# Side-chain replacements in a minibinder against a glutaredoxin-like protein

The target, a TM0996/MTH895 family glutaredoxin-like protein: MKDIRVFGPGCGRCQQAYELVLRVVDRLGFEADVRKVDDMLEMLRLNVLATPTIVVDGEVKFAGRVPSEAELERSLNA

The starting binder, 86 residues long: SRRRLRELEREFHRKHRALERAVARFKRESPDREAYRRFASFARQIKETYEGGTLRRDDLEALQENIEFTIMAIDLAIRIIEEALQ

This is the structural model for those sequences.
């Protein structure tokens, strides 16, 4: 089961990233714990310094942008 | 717009200099070396993120949003440092 964190303050781009992750996870049909993290203090504690940032199983996959669906799917199939 | 981006970049540099001054003050006034190292590392990482290619410069809106986020992060970090000196 994958652990997927989507970091970003409550901006529209960060919400888009979160919804994209949910759609791709659902389409691929695997189990994942998907969380949106928008608390600024928590983000600073974890050294998340660009938004949105998508972390999969502790590894930063995308930072500072919303990936395409294809990019995200490739990242999750690895 | 490019005018907005230039304004944000000027503000970022001003705020980052303020953060560096807050970190330097903490080093002078506090015996807590571990906290100093964490604050100094944060200030370096902010600049490295800003300059190091993580922020895509071909998407103006995303770049502006990320600079705005970084400025807020700097403001919060300065407050944390100042509170730690009390």
């Amino acid at each position: 089961m994958k652990d997927i964190r989507v970091f970003g303050p409550g901006c529209g781009r960060c919400q888009q990233a979160y919804e994209l992750v949910l759609r791709v996870v659902d389409r691929l049909g695997f189990e994942a714990d998907v969380r949106k993290v928008d608390d600024m203090l928590e983000m600073l504690r974890l050294n998340v310094l660009a938004t949105p940032t998508i972390v999969v199983d502790g590894e930063v996959k995308f930072a500072g942008r919303v990936p395409s669906e294809a990019e995200l799917e490739r990242s999750l199939n690895a | 717009s490019r005018r907005r981006l230039r304004e944000l970049e000027r503000e970022f540099h001003r705020k980052h200099r303020a953060l560096e001054r807050a970190v330097a003050r903490f080093k002078r006034e506090s015996p807590d070396r571990e906290a100093y190292r964490r604050f100094a590392s944060f200030a370096r990482q902010i600049k490295e993120t800003y300059e190091g290619g993580t922020l895509r410069r071909d998407d103006l809106e995303a770049l502006q949003e990320n600079i705005e986020f970084t400025i807020m992060a700097i403001d919060l970090a300065i407050r944390i440092i100042e509170e730690a000196l009390q």

The site includes a nonpolar patch formed by the target's helical residues M40, L41, M43 and L44 and its loop residues P9, L49 and A50. Helices 2 and 3 of the binder cover this patch. Polar contacts go to the target's R13 side chain and to its backbone at T51 and G64.

All structures and effects on binding here are computational predictions, not measurements. Each variant is built on and compared with the reference, meaning the best design so far.

## A to M at position 73

Binder A73, in helix 3, only grazes target M40 and L44. The replacement is worth a look because it greatly improves predicted binding. Methionine rests against target M40, M43 and L44, probably filling nonpolar space that alanine leaves empty. This variant becomes the reference.

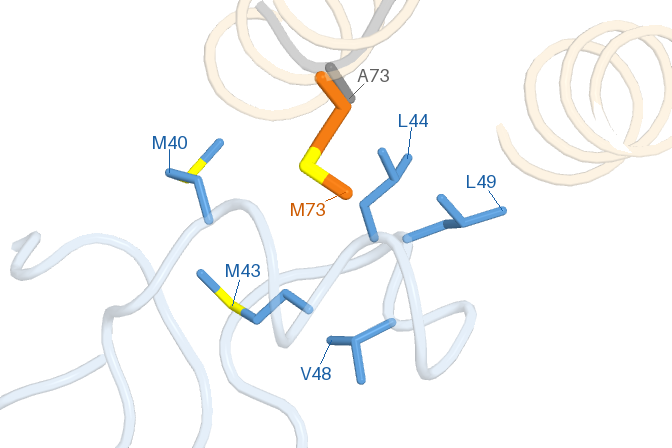
A to M at position 73 beside target M40, M43 and L44, with the old side chain gray, the new one orange and target residues blue. Only one of the repeated predictions is pictured each time, with dashes for its possible hydrogen bonds; only those that persist from model to model count as bonds in the text.

## T to S at position 49

Binder T49, in helix 2, lies against target L49. In the serine variant, predicted recognition of the target is much poorer. Serine still meets that leucine, but binder I46 loses it, and binder T54 leaves target A63. Threonine's methyl group may help seat this whole stretch, and T49 stays.

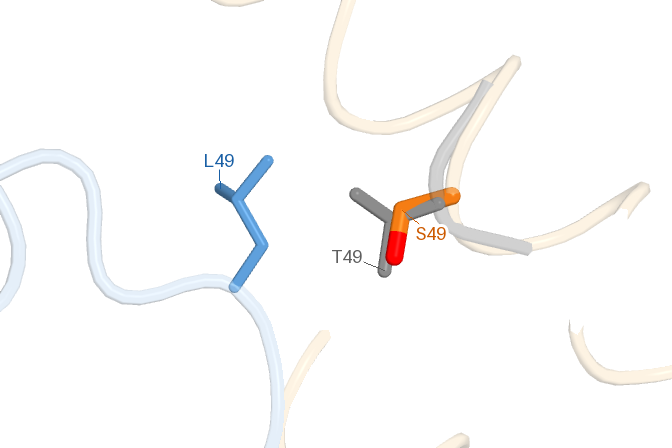
T to S at position 49, with target L49.

## T to E at position 49

The same threonine on target L49 now becomes glutamate. As far as predicted binding goes, this is detrimental. Glutamate reaches target L49 and A50, and binder N66 gains a hydrogen bond to target R13. However, binder D59 loses its salt bridge to that arginine, and binder T54 again leaves target A63. A charged group probably suits this nonpolar spot poorly, so the reference stands.

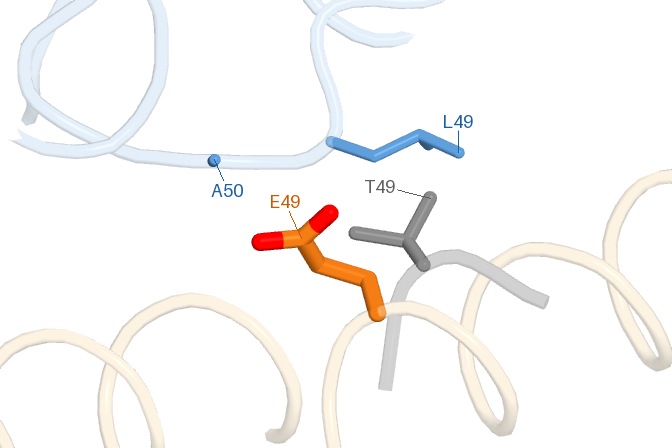
T to E at position 49, with target L49 and A50.

## Q to Y at position 45 and L to I at position 55

Binder Q45, in helix 2, brushes target N47 and L49, while binder L55, in a loop, skims target A50. Together the replacements greatly weaken predicted binding and are dropped. No reliable bound arrangement emerges, so contacts cannot show which is responsible.

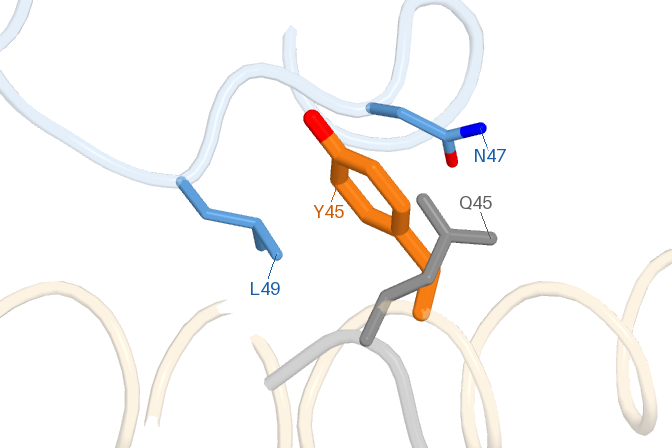
Q to Y at position 45, with target N47 and L49.

## T to L at position 70

Binder T70, in helix 3, hardly reaches target L49. Leucine here deserves attention because it improves predicted binding. It settles against target L49, probably burying more nonpolar surface, and it also generally suits a helix better than threonine does. L70 joins M73 in the reference.

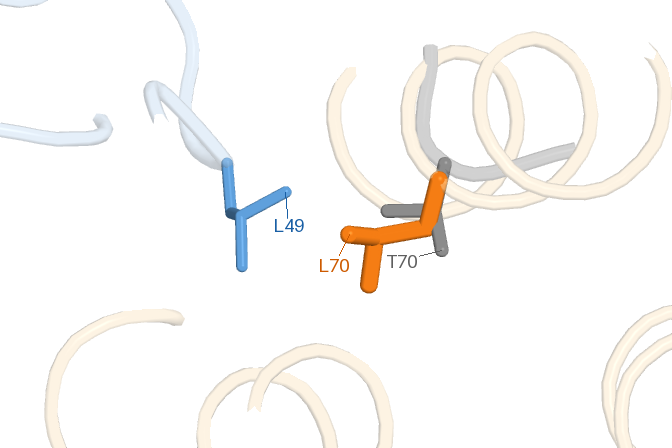
T to L at position 70, with target L49.

## T to V at position 54

The binder's loop residue T54 rests on target A63. In the valine variant, predicted recognition is intact. Valine has a similar shape and keeps the contact, suggesting that the hydroxyl adds little. The reference retains T54.

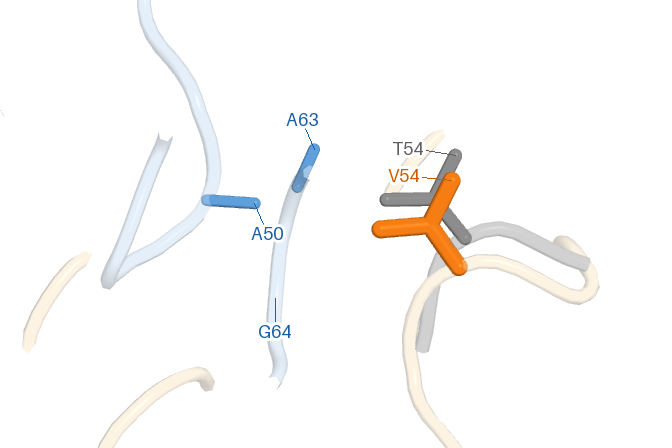
T to V at position 54, with target A50, A63 and G64.

## Q to A at position 45

Binder Q45 makes only glancing contact with target N47 and L49. For predicted binding, shortening it to alanine is neutral. Alanine just brushes target L49, so the glutamine amide seems dispensable. The reference is unchanged.

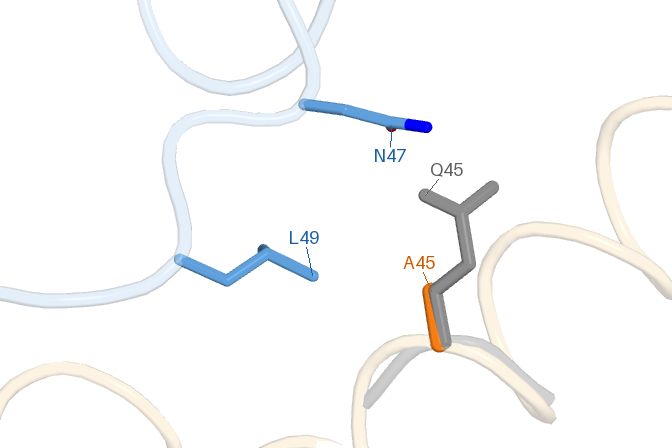
Q to A at position 45, with target N47 and L49.

## Q to R at position 45

Arginine next replaces the same glutamine beside target N47 and L49. This leaves predicted binding about as it is. Both contacts remain faint, so the added charge probably stays in solvent. The variant is not carried forward.

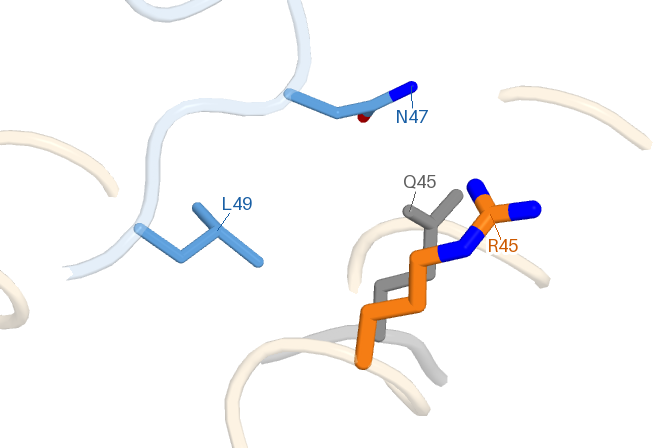
Q to R at position 45, with target N47 and L49.

## F to Y at position 69

Binder F69, in helix 3, nestles among target P9, M40, M43, V48, L49, A50 and T51. Adding a hydroxyl is instructive because it severely impairs predicted binding. Tyrosine forms a hydrogen bond to the target's V48 backbone but loses target M43, and binder N66 no longer presses against target T51. The new bond apparently cannot repay the cost of fitting a polar group into a snug pocket. F69 stays.

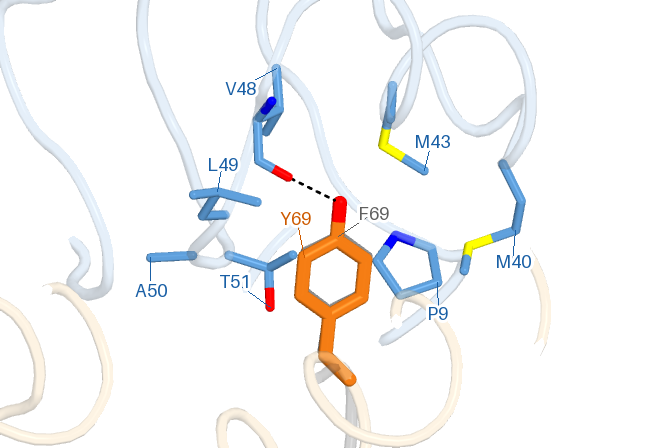
F to Y at position 69, with target P9, M40, M43 and V48 through T51.

## E to R at position 65 and N to T at position 66

In helix 3, binder E65 forms a salt bridge with target R13, and binder N66 hydrogen-bonds to the target backbone at T51 and G64. In this double variant, predicted recognition is much poorer, and the reference stands. The binder has no dependable placement. Charge repulsion and threonine's shorter reach are both plausible causes, but they cannot be separated.

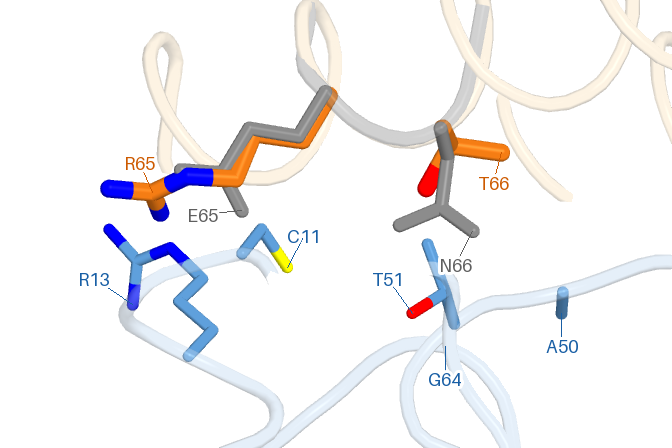
E to R at position 65 and N to T at position 66, laid onto the reference's pose near target R13, T51 and G64.

## T to S at position 49 and A to V at position 62

Binder T49 touches target L49, and binder A62, in helix 3, touches target R13. For predicted binding, the pair is strongly detrimental and is dropped. Serine hydrogen-bonds to the target's L49 backbone and valine still meets target R13, but binder D59 loses its salt bridge and binder T54 leaves target A63. Serine alone already carries a large penalty, so valine's share is unknown.

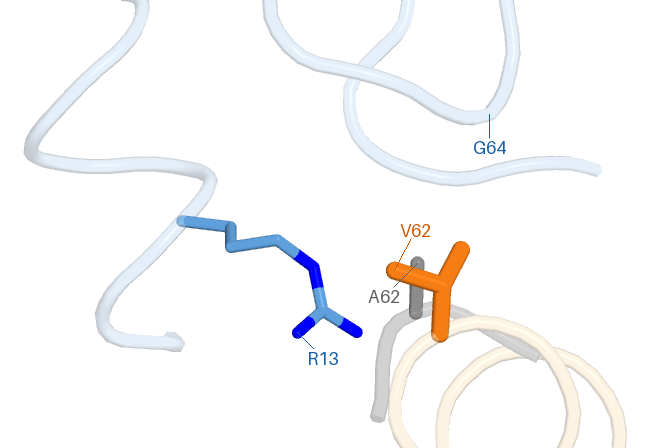
A to V at position 62, with target R13 and G64.

## F to Y at position 42 and N to S at position 66

Binder F42, in helix 2, covers target L44 and L49, while binder N66 bonds to the target backbone. These replacements greatly weaken predicted binding and are set aside. Tyrosine keeps only target L44, and serine loses the hydrogen bonds to target T51 and G64. Serine is probably too short to make them, although tyrosine may share the blame.

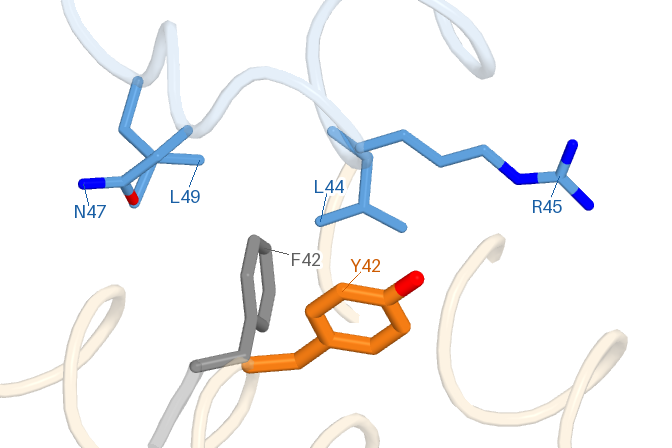
F to Y at position 42, with target L44, R45, N47 and L49.

## E to Q at position 61 and M to W at position 72

In helix 3, binder E61 forms a salt bridge with target R13, and binder M72 lies on target M40. The pair merits a look because it sharply impairs predicted binding. Tryptophan reaches target P9 as well as M40, but glutamine has no lasting target contact, and binder D59 also loses its salt bridge. Lost charge pairing, added bulk or both may be responsible. Neither replacement is kept.

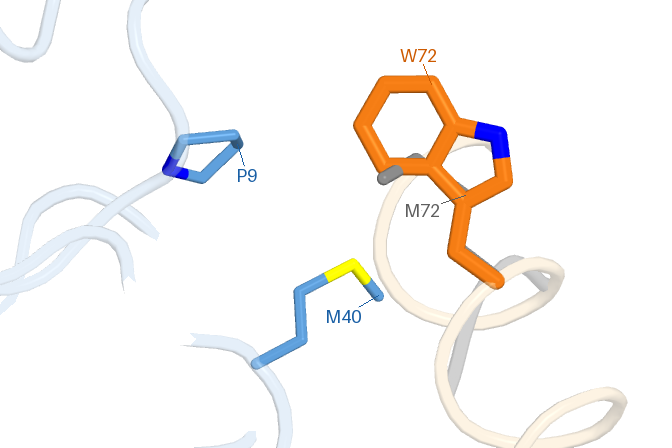
M to W at position 72, with target P9 and M40.

## N to R at position 66 and F to I at position 69

Binder N66 holds the target backbone at T51 and G64, and binder F69 fills the adjacent pocket. With both replaced, predicted recognition is far poorer, and the reference stands. No convincing complex is modelled. Arginine may crowd the backbone site and isoleucine may underfill the pocket, but neither effect is isolated.

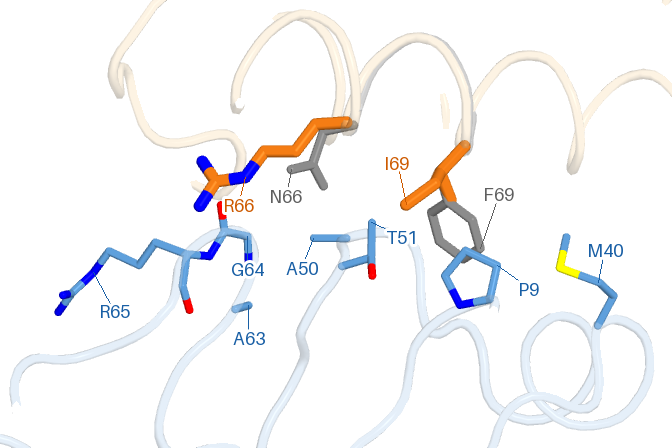
N to R at position 66 and F to I at position 69, laid onto the reference's pose near target P9, M40, T51 and G64.

## R to H at position 56

The binder's loop residue R56 sits near another positive charge, target R65. As far as predicted binding goes, histidine is neutral. It hydrogen-bonds to the target's A63 backbone and touches target G64 and R65. These contacts look favorable and do not explain the lack of gain. The reference is unchanged.

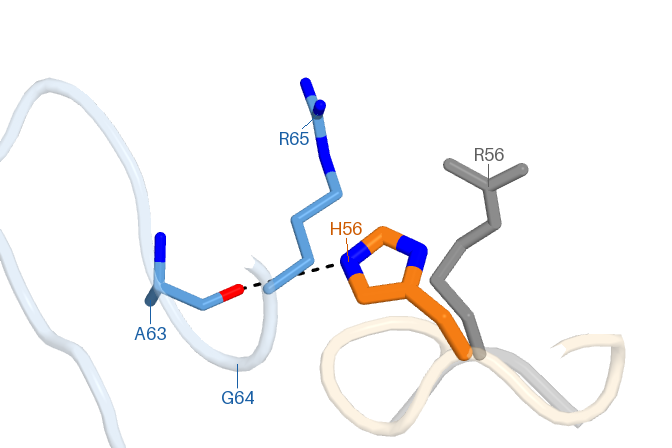
R to H at position 56, with target A63, G64 and R65.

## Q to N at position 45 and R to P at position 56

Binder Q45 skims target N47 and L49, and binder R56 lies near target R65. Replacing both strengthens predicted binding, and this variant becomes the reference. Asparagine rests against target N47 and hydrogen-bonds to it, while proline sits on target G64. Target L49 gains contact with binder M73 and loses binder F42.

The new hydrogen bond or a stiffer loop could explain the gain, but neither replacement is tested alone. Relief of charge repulsion seems insufficient, given the histidine result.

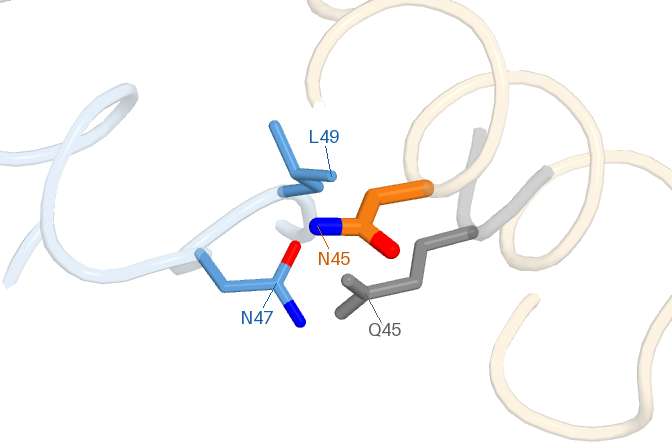
Q to N at position 45, with target N47 and L49.

## F to W at position 42

Binder F42 now rests on target L44 alone. Tryptophan is worth noting because it hardly moves predicted binding. The larger ring meets the same leucine, so its extra surface probably goes unused. F42 stays.

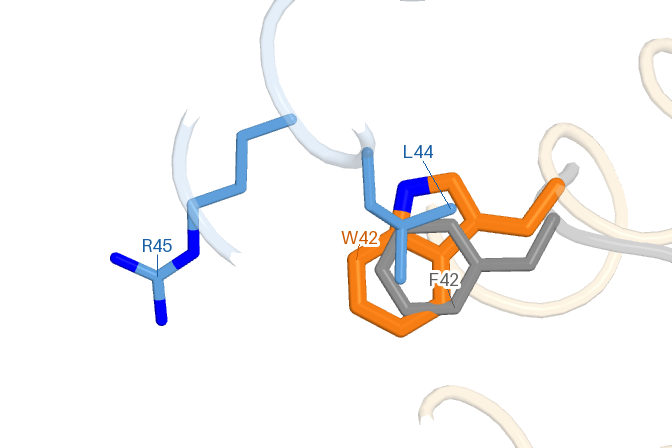
F to W at position 42, with target L44 and R45.

## M to L at position 73

Binder M73 contacts target M40, M43, L44 and L49. In the leucine variant, predicted recognition is intact. Leucine keeps all of these but M43, suggesting that nonpolar bulk matters more here than exact shape. The reference retains M73.

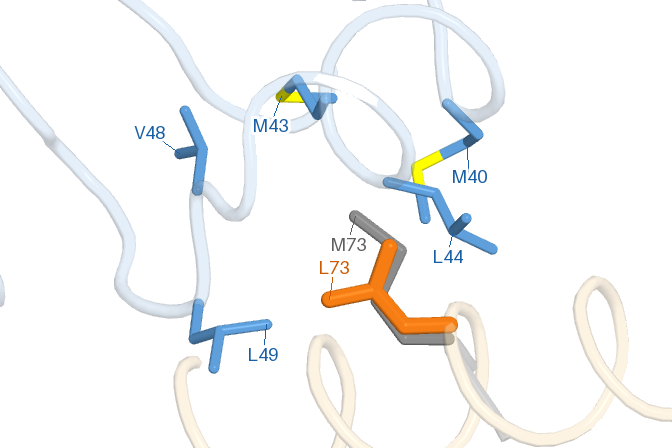
M to L at position 73, with target M40, M43, L44 and L49.

## The final design

The best design overall: SRRRLRELEREFHRKHRALERAVARFKRESPDREAYRRFASFARNIKETYEGGTLPRDDLEALQENIEFLIMMIDLAIRIIEEALQ

It carries Q to N at position 45, R to P at position 56, T to L at position 70 and A to M at position 73. Its interface is modelled with confidence, and its predicted binding is far better than that of the starting binder.

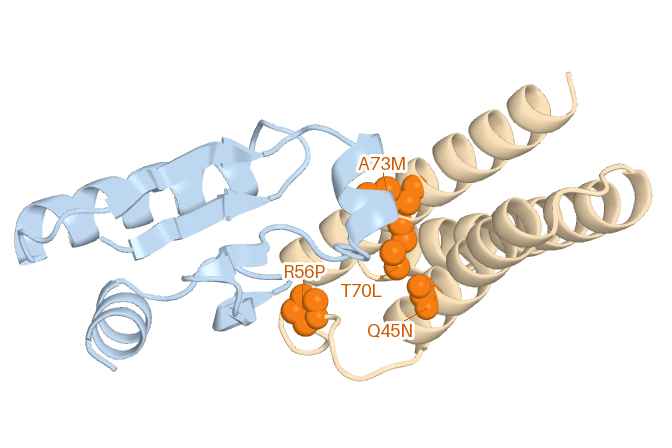
The final complex, with the target pale blue, the binder pale orange and side chains that differ from the start as orange spheres.

## What this target wants from a binder

The predictions favor a nonpolar face on binder helix 3. Phenylalanine at 69 fills the central pocket, methionine or leucine at 73 covers target M40 and L44, and leucine at 70 meets target L49. Binder M72 and L76 extend this face. Helix 2 adds an aromatic ring at 42, along with I46 and T49, where threonine is preferred to both serine and glutamate.

Beside this core, the favored designs keep binder N66 bonded to the target backbone and binder E61 and E65 paired with target R13, although the evidence for these comes from double replacements. Asparagine at 45 and proline at 56 are favored as a pair. Binder positions 42, 45, 54 and 56 each tolerate some change.

The predictions argue against a hydroxyl on the ring at 69, serine or glutamate at 49, and a return to the smaller residues at 70 and 73. They also suggest that an added hydrogen bond is a poor trade when it disturbs the nonpolar fit.